Interviewer: How does a nanobody grip a mostly helical surface where leucines and methionines lie among acidic side chains and exposed backbone? That is the problem posed by this site on a rhodanese-like domain-containing protein from a Chloroflexota bacterium.

The target is: MIQEVDLQRAKELIGEGIPIVDVREQRDYDSAHVPGAVHIPLNDILMDTSILPEGDILFVCNVGVTSRVASEMALAAGRANVYNMSDGTKGWVAEGNPVDSA

The starting nanobody is: DVQLVESGGGLVHPGGSLRLSCAASGRTFDIAIMGWFRQAPGKDREFVAAIILRFGSTYYADSVQGRFTISRDNDKNSVYLQMNSLKPEDTAVYYCAAQERGSDGFGTKDVKYWGRGTQVTVSS

Predicted starting complex, target first:
Amino acid sequence: MIQEVDLQRAKELIGEGIPIVDVREQRDYDSAHVPGAVHIPLNDILMDTSILPEGDILFVCNVGVTSRVASEMALAAGRANVYNMSDGTKGWVAEGNPVDSA
Amino acid sequence: DVQLVESGGGLVHPGGSLRLSCAASGRTFDIAIMGWFRQAPGKDREFVAAIILRFGSTYYADSVQGRFTISRDNDKNSVYLQMNSLKPEDTAVYYCAAQERGSDGFGTKDVKYWGRGTQVTVSS
Repeated sequence: MIQEVDLQRAKELIGEGIPIVDVREQRDYDSAHVPGAVHIPLNDILMDTSILPEGDILFVCNVGVTSRVASEMALAAGRANVYNMSDGTKGWVAEGNPVDSA
Repeated sequence: DVQLVESGGGLVHPGGSLRLSCAASGRTFDIAIMGWFRQAPGKDREFVAAIILRFGSTYYADSVQGRFTISRDNDKNSVYLQMNSLKPEDTAVYYCAAQERGSDGFGTKDVKYWGRGTQVTVSS
């Protein structure tokens, strides 16, 4: 199941310790990303889903579109539950939340 | 077992178009991903395009993005590759591929089912 989550629900999940996977290109990740997010580009996930963290995952991209594709791939590979941050990193930043950078 | 049969290959001039078809038959219930790979002489088989059947989402290799379109026909267990703006470097044997639900991806080492291939030649 893919659960589309808004920023408030995403923060609750992050506070509970869910692994966060940022599926954007390296440049976007380096510029600004949700704190604690690991970078695994969508292409790498398509080719090999075993590189994803174990358990449930919160996928993040810029606006929730590319991370939705990553969520679909994880389900196709047999994950039971995944979360897609529908507002993306752009929504996260627009709400004034903190970011990390490389 | 799943059988994949490709059709639609041929010879075209640069800038031309071709449409490949792949019909899946047999135990298709558990197939989660279908797509296309290609292999030019003396090179490794490389990914071209995929479609995630449950959701309809598509993904493309950078070299074909914007020129090729993968699609499906749910009623016929078929996928298609519309190839536009063809270039000589697109010359290859094109293989239909299918992967079961629960497998670890659509990399060449992980794909379970392959078609026989169909030749596409782009020549001036």

Designer: It has to cover the greasy parts while satisfying the polar ones. Every structure and binding effect here is computed from a model's assessment of the interface, not measured. Numbering runs sequentially along each chain rather than by an antibody scheme. All swaps are in the binder, and each mutant is compared with the baseline, the best design so far.

Interviewer: What comes of changing isoleucine 52 to alanine in CDR2 and arginine 101 to serine in CDR3?

Designer: The pair is predicted to diminish binding sharply. Ile52 rests against target Glu72 and Met73, while Arg101 only grazes target Ala76. The mutant cannot be placed reliably, so lost hydrophobic cover at 52 is only a suspicion.

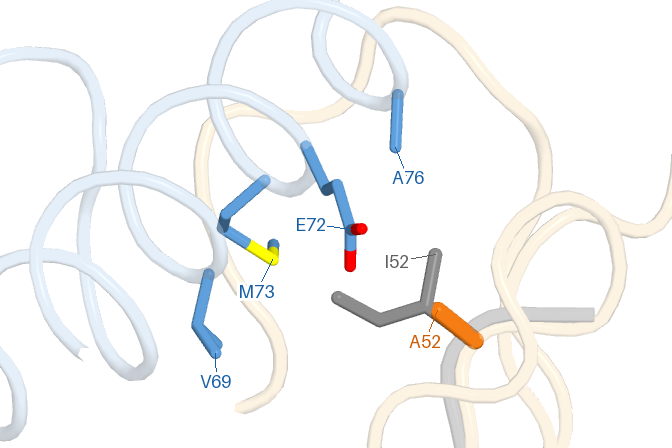
Isoleucine 52 to alanine, overlaid on the earlier pose, with the old side chain gray, the new orange, and target Val69, Glu72, Met73 and Ala76 blue. Only one of the repeated predictions is pictured each time, with dashes for its possible hydrogen bonds; a bond that most other predictions lack is treated as absent in the text.

Interviewer: And tyrosine 59 to aspartate in CDR2, with aspartate 104 to tyrosine in CDR3?

Designer: That is a far poorer predicted binder, with no dependable docking. Tyr59 covers target Leu42, Asn43 and Leu46 and hydrogen-bonds to that asparagine, while Asp104 pairs backbones with target Thr49. A charge beside the leucines could be costly, though either swap may be responsible.

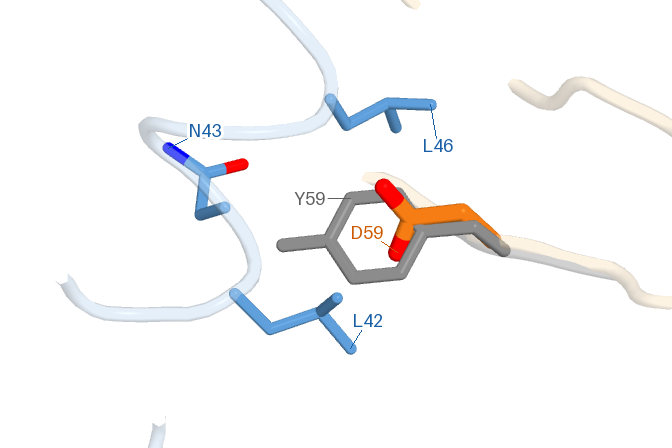
Tyrosine 59 to aspartate, overlaid on the earlier pose beside target Leu42, Asn43 and Leu46.

Interviewer: What about serine 103 to glycine and lysine 109 to arginine, both in CDR3?

Designer: This mutant comes out far ahead in the prediction and becomes the baseline. Ser103 only skims the surface, whereas Gly103 hydrogen-bonds through its backbone to target Thr49. Neither residue at 109 makes steady contact here. Binder Ala32 gains contact with target Ala76, and Asp104 leaves target Ser50. Glycine may let the loop settle closer, but its effect is not isolated.

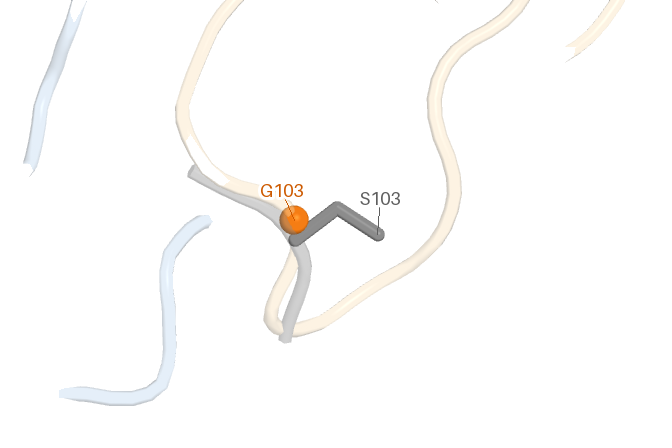
Serine 103 to glycine, with no target residue near enough to draw.

Interviewer: Suppose we change isoleucine 52 to methionine and, in CDR3, glycine 107 to aspartate?

Designer: It is expected to be a much weaker binder, and its placement is uncertain. In the baseline, Ile52 meets target Glu72 and Met73, and Gly107 shares a backbone hydrogen bond with target Met47. Aspartate might crowd that bond or repel target Asp48.

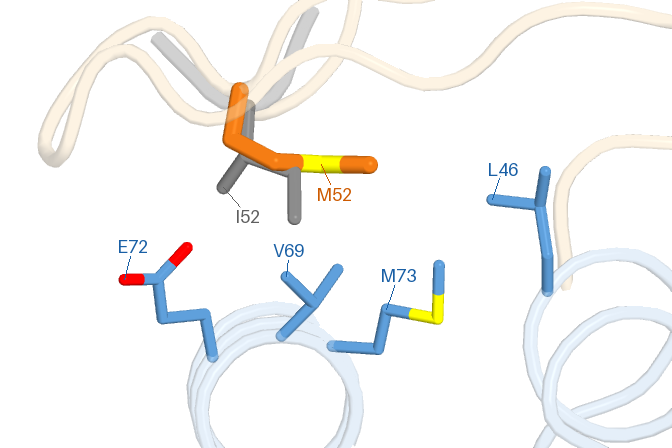
Isoleucine 52 to methionine, overlaid on the earlier pose near target Leu46, Val69, Glu72 and Met73.

Interviewer: How about isoleucine 33 to valine in CDR1, plus aspartate 104 to glutamine?

Designer: The mutant is superior by the score, and both swaps are kept. Ile33 leans on target Ala76 in the baseline, while Val33 meets target Met73. Gln104 preserves the backbone bonds to target Thr49, though binder Phe47 and Phe106 lose packing against target Leu46. Removing a negative charge near an acidic surface may help.

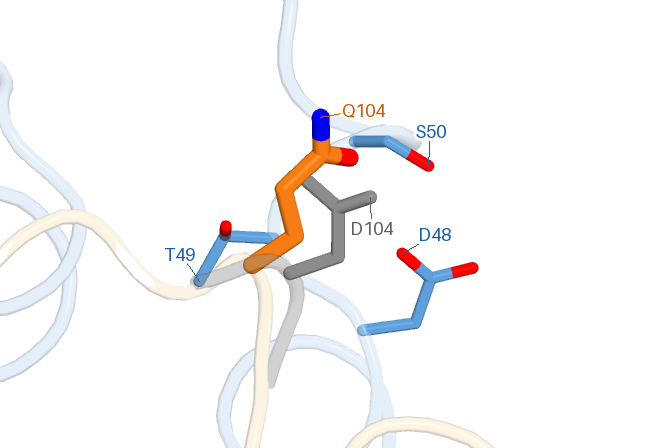
Aspartate 104 to glutamine beside target Asp48, Thr49 and Ser50.

Interviewer: Within CDR3, what of glycine 107 to arginine and aspartate 110 to asparagine?

Designer: Together they are predicted to diminish binding. Arg107 forms a salt bridge with target Asp48, and Asn110 removes a like charge near it, both of which sound favorable. But the backbone bond from 107 to target Met47 disappears, and it may be worth more than the new bridge.

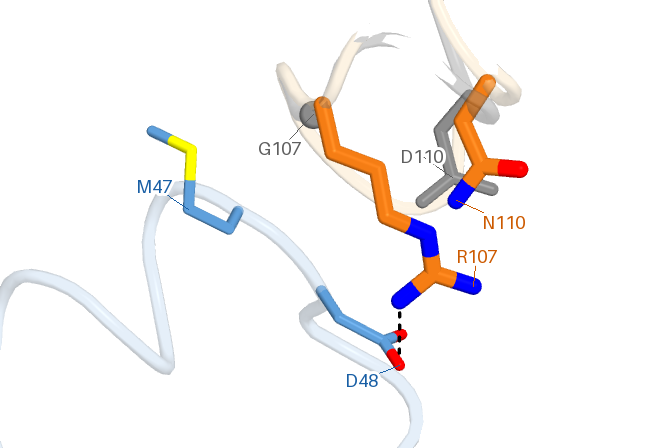
Glycine 107 to arginine and aspartate 110 to asparagine near target Met47 and Asp48.

Interviewer: And glutamine 104 to lysine with aspartate 110 to tyrosine?

Designer: These are predicted to boost binding, and both join the baseline. Lys104 keeps the same backbone bonds to target Thr49. Tyr110 lies against target Asp48, where aspartate puts two negative charges together. Trading repulsion for packing is a plausible benefit, and lysine's charge may contribute too.

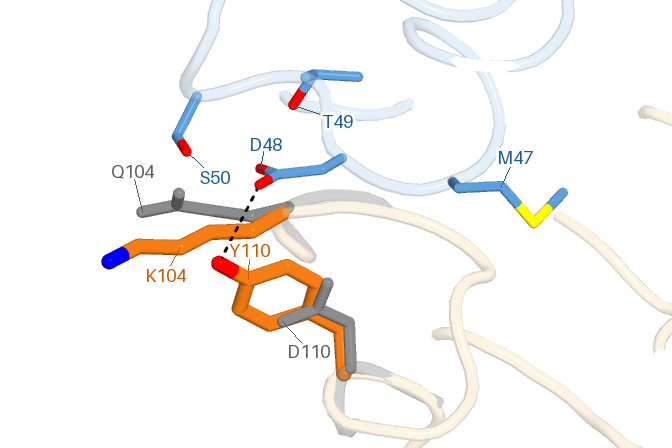
Glutamine 104 to lysine and aspartate 110 to tyrosine along target Met47 through Ser50.

Interviewer: What happens with isoleucine 52 to threonine and, in CDR3, glycine 105 to leucine?

Designer: The mutant falls far behind in the prediction, without a trustworthy arrangement. Threonine offers less hydrophobic surface to target Met73. Gly105 lightly touches that residue and target Leu46 through Thr49, so leucine may not fit there.

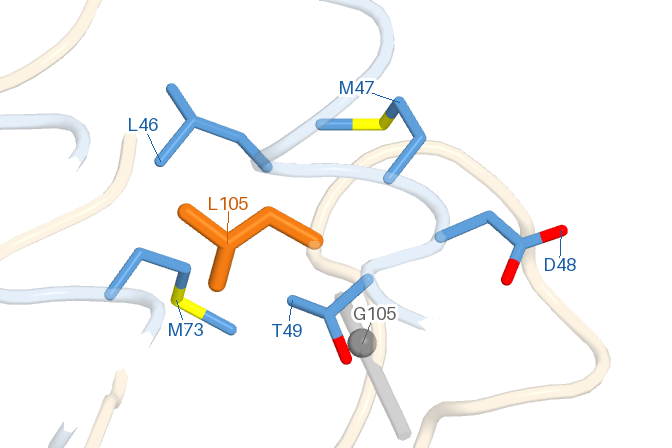
Glycine 105 to leucine, overlaid on the earlier pose by target Leu46 through Thr49 and Met73.

Interviewer: Take arginine 101 to tryptophan and its CDR3 neighbor, glycine 102 to methionine.

Designer: That gives a poorer predicted binder. Trp101 now presses on target Leu75 and Ala76, and binder Phe55 also reaches that leucine. Met102 retains glycine's backbone bond to target Ala76 and adds contact with target Gly78. These gains leave the decline unexplained.

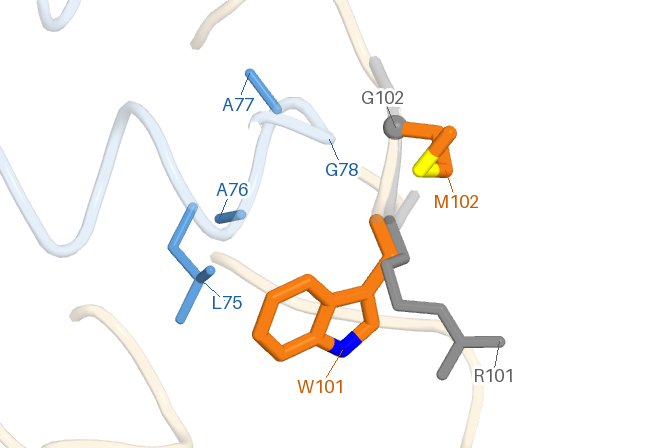
Glycine 102 to methionine and arginine 101 to tryptophan beside target Leu75 through Gly78.

Interviewer: What about lysine 104 to glycine and tyrosine 110 to serine?

Designer: This is inferior by the score. Gly104 still bonds to target Thr49, while Ser110 trades packing on target Asp48 for a hydrogen bond to the backbone of target Met47. The cost could lie in lost packing, lost charge or a looser loop.

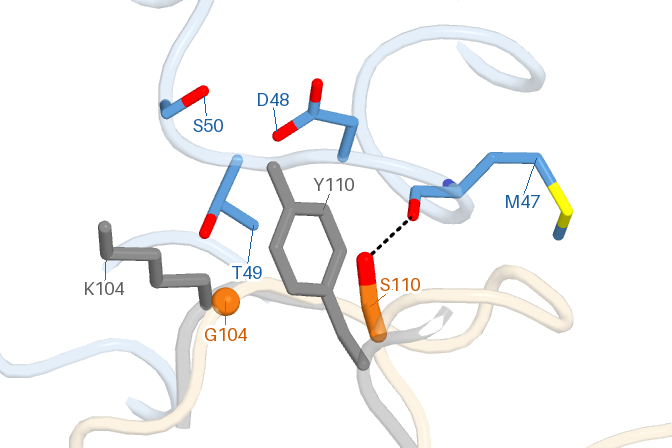
Lysine 104 to glycine and tyrosine 110 to serine along target Met47 through Ser50.

Interviewer: And serine 57 to methionine in CDR2, with tyrosine 110 to threonine?

Designer: A much weaker binder is expected. Met57 touches target Arg68, Val69 and Glu72 but cannot donate serine's hydrogen bond to the glutamate. Thr110 still contacts target Asp48 and bonds to the backbone of target Met47. Covering a carboxylate while removing its partner may be expensive, as may losing the tyrosine ring.

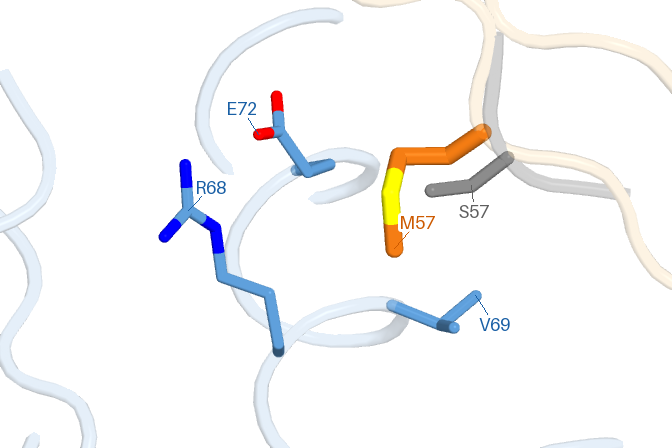
Serine 57 to methionine near target Arg68, Val69 and Glu72.

Interviewer: How do glycine 102 to isoleucine and glycine 107 to phenylalanine fare?

Designer: They are predicted to diminish binding greatly, and no convincing complex emerges. The glycines bond to the backbones of target Ala76 and Met47, respectively. Bulky side chains could obstruct such a close approach.

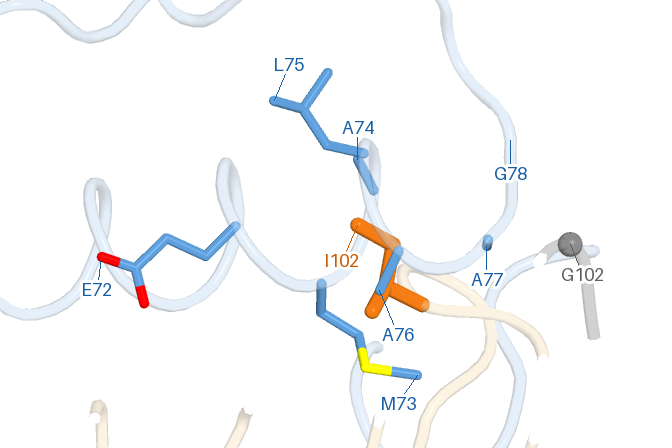
Glycine 102 to isoleucine, overlaid on the earlier pose beside target Glu72 through Gly78.

Interviewer: What of phenylalanine 106 to isoleucine and arginine 109 to tyrosine, both in CDR3?

Designer: The prediction is about level, so the baseline stands. Ile106 keeps the backbone bond to target Leu46 and adds packing there and on target Met47. Tyr109 gives up the salt bridge that Arg109 makes with target Asp48 in this baseline. The effects may cancel, or both may be small.

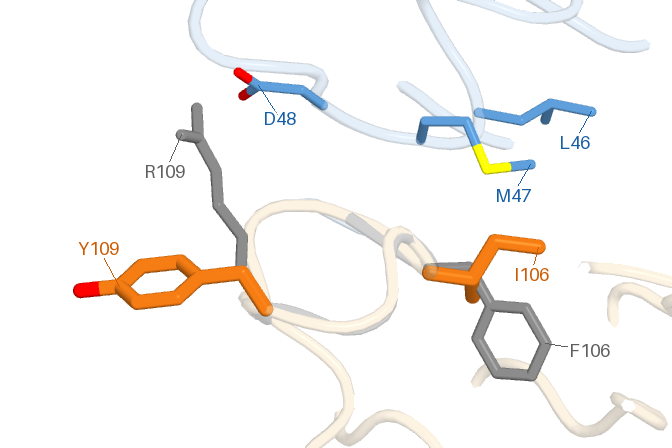
Phenylalanine 106 to isoleucine and arginine 109 to tyrosine near target Leu46, Met47 and Asp48.

Interviewer: And tyrosine 59 to methionine with phenylalanine 106 to tyrosine?

Designer: Predicted binding is essentially unchanged, and neither is kept. Met59 loses the hydrogen bond to target Asn43 but covers target Leu42, Leu46 and Val69. Tyr106 holds its backbone bond and packs against target Leu46, as does binder Phe47, while Ser57 gains target Val69. Hydrophobic cover may be the main job at 59.

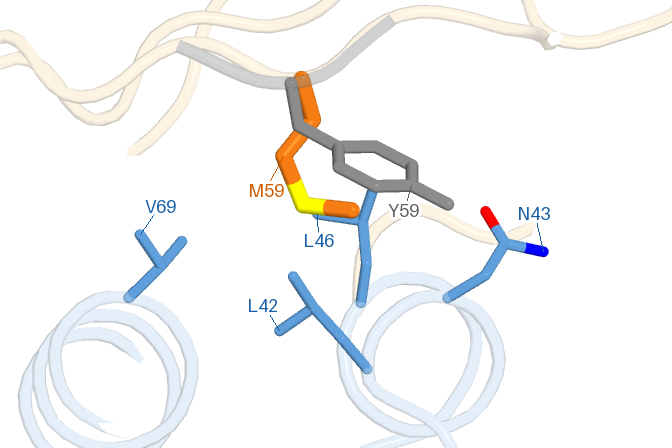
Tyrosine 59 to methionine among target Leu42, Asn43, Leu46 and Val69.

Interviewer: In CDR1, what about alanine 32 to phenylalanine and valine 33 to isoleucine?

Designer: The mutant comes out behind in the prediction. Phe32 settles on target Met73 and Ala76, where alanine hardly reaches the surface. However, Ile33 only brushes that methionine, and binder Ile52 loses it. The ring may displace existing packing.

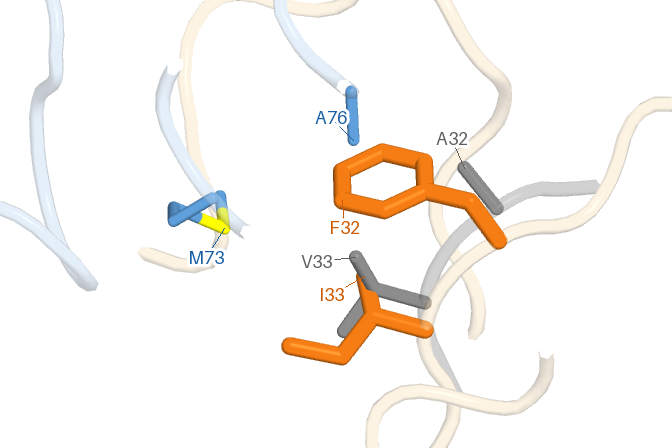
Alanine 32 to phenylalanine and valine 33 to isoleucine beside target Met73 and Ala76.

Interviewer: Suppose we combine serine 57 to tyrosine with tyrosine 110 to valine?

Designer: That is far inferior by the score. Tyr57 meets target Val69 instead of bonding to target Glu72, and Val110 loses target Asp48. Binder Arg54 bridges to the glutamate and touches target Leu75, but nears the positive target Arg68. Binder Ile52, Phe55 and Tyr59 lose packing on target Glu72, Ile2 and Leu42, respectively, suggesting that CDR2 is pushed out of place.

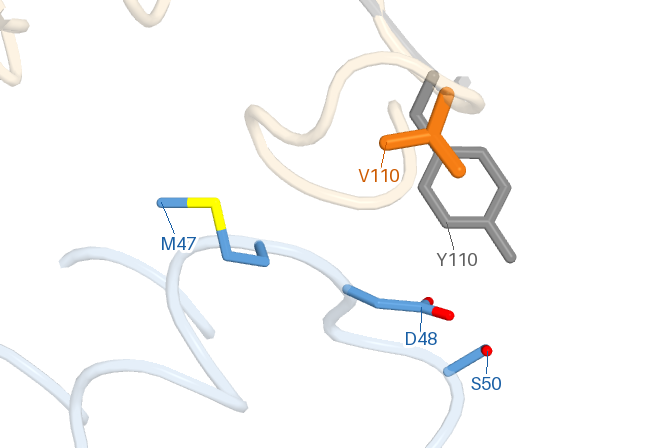
Tyrosine 110 to valine near target Met47, Asp48 and Ser50.

Interviewer: What about phenylalanine 55 to tyrosine in CDR2 and arginine 101 to isoleucine?

Designer: It roughly ties by the score, leaving the baseline in place. Either ring rests on target Ile2 and Glu72, and either residue at 101 scarcely meets target Ala76, which fits the even outcome.

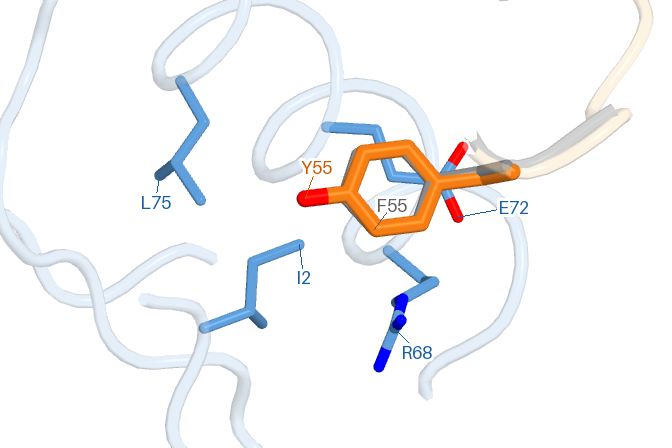
Phenylalanine 55 to tyrosine among target Ile2, Arg68, Glu72 and Leu75.

Interviewer: And isoleucine 52 to methionine with glycine 102 to phenylalanine?

Designer: This is expected to be a weaker binder. Met52 retains target Glu72 and Met73, Phe102 keeps its backbone bond while reaching target Gly78, and binder Phe55 gains target Leu75. The contacts do not explain the drop, though Met102 shows the same pattern, so the loop may prefer glycine's flexibility.

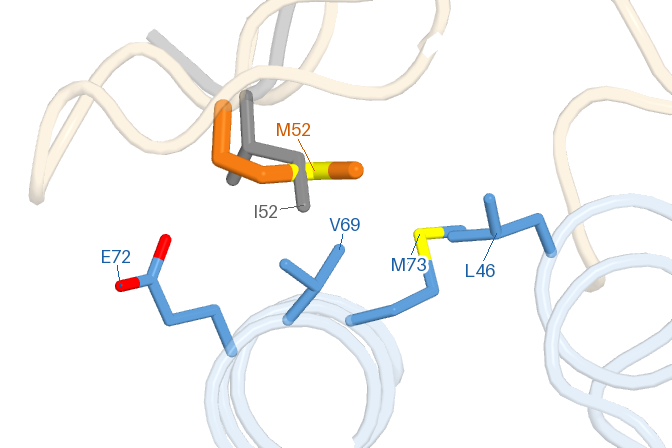
Isoleucine 52 to methionine beside target Leu46, Val69, Glu72 and Met73.

Interviewer: How about glycine 103 to tyrosine and glycine 107 to methionine?

Designer: It comes out far behind in the prediction. Tyr103 turns a light touch on target Thr49, Ala76 and Ala77 into packing, with a backbone bond to the threonine, and binder Phe47 and Phe106 gain target Leu46. Yet Met107 rests on target Met47 without the backbone bond, and binder Val33 loses target Met73. Added packing seems unable to repay those losses.

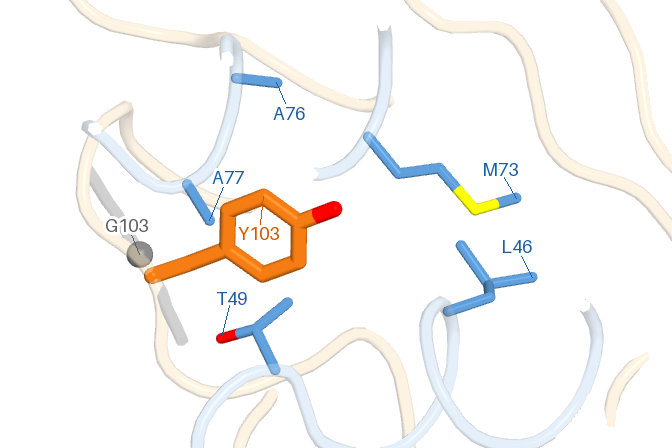
Glycine 103 to tyrosine among target Leu46, Thr49, Met73, Ala76 and Ala77.

Interviewer: Which design is best overall?

Designer: The one carrying Val33, Gly103, Lys104, Arg109 and Tyr110. It is a far better predicted binder than the start, with a confidently modelled interface.

Its sequence is: DVQLVESGGGLVHPGGSLRLSCAASGRTFDIAVMGWFRQAPGKDREFVAAIILRFGSTYYADSVQGRFTISRDNDKNSVYLQMNSLKPEDTAVYYCAAQERGGKGFGTRYVKYWGRGTQVTVSS

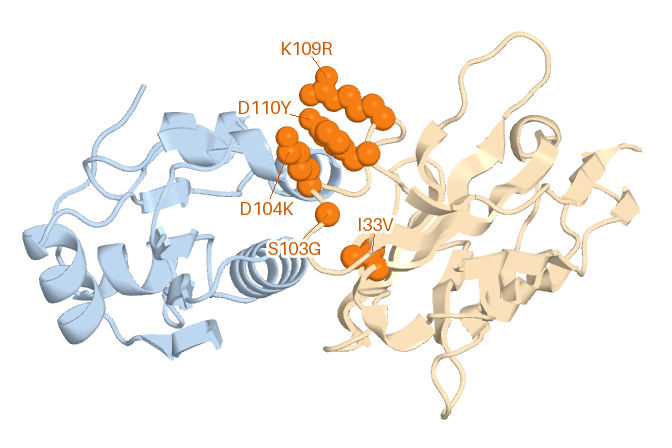
The final complex, with the target pale blue, the binder pale orange and side chains that differ from the start as orange spheres.

Interviewer: What does this target want from a binder?

Designer: The predictions favor a CDR3 that binds through its backbone, with binder positions 102, 104, 106 and 107 bonding to target Ala76, Thr49, Leu46 and Met47, respectively. Glycine appears preferred at 102, 103, 105 and 107. Near target Asp48, they favor Lys104, a salt-bridging Arg109 and a packing Tyr110 in a loop rid of its two aspartates.

Hydrophobic cover comes from binder Val33 and Ile52 on target Met73, framework Phe47 on target Met47, an aromatic ring at 55, and tyrosine or methionine at 59. Small, polar Ser57 partners target Glu72.

Because the swaps come in pairs, these individual preferences remain inferences. Taken together, the predictions argue against shrinking Ile52, enlarging Ser57, putting acid beside the target's leucines or its Asp48, and adding bulk at the CDR3 glycines, even when it creates new contacts.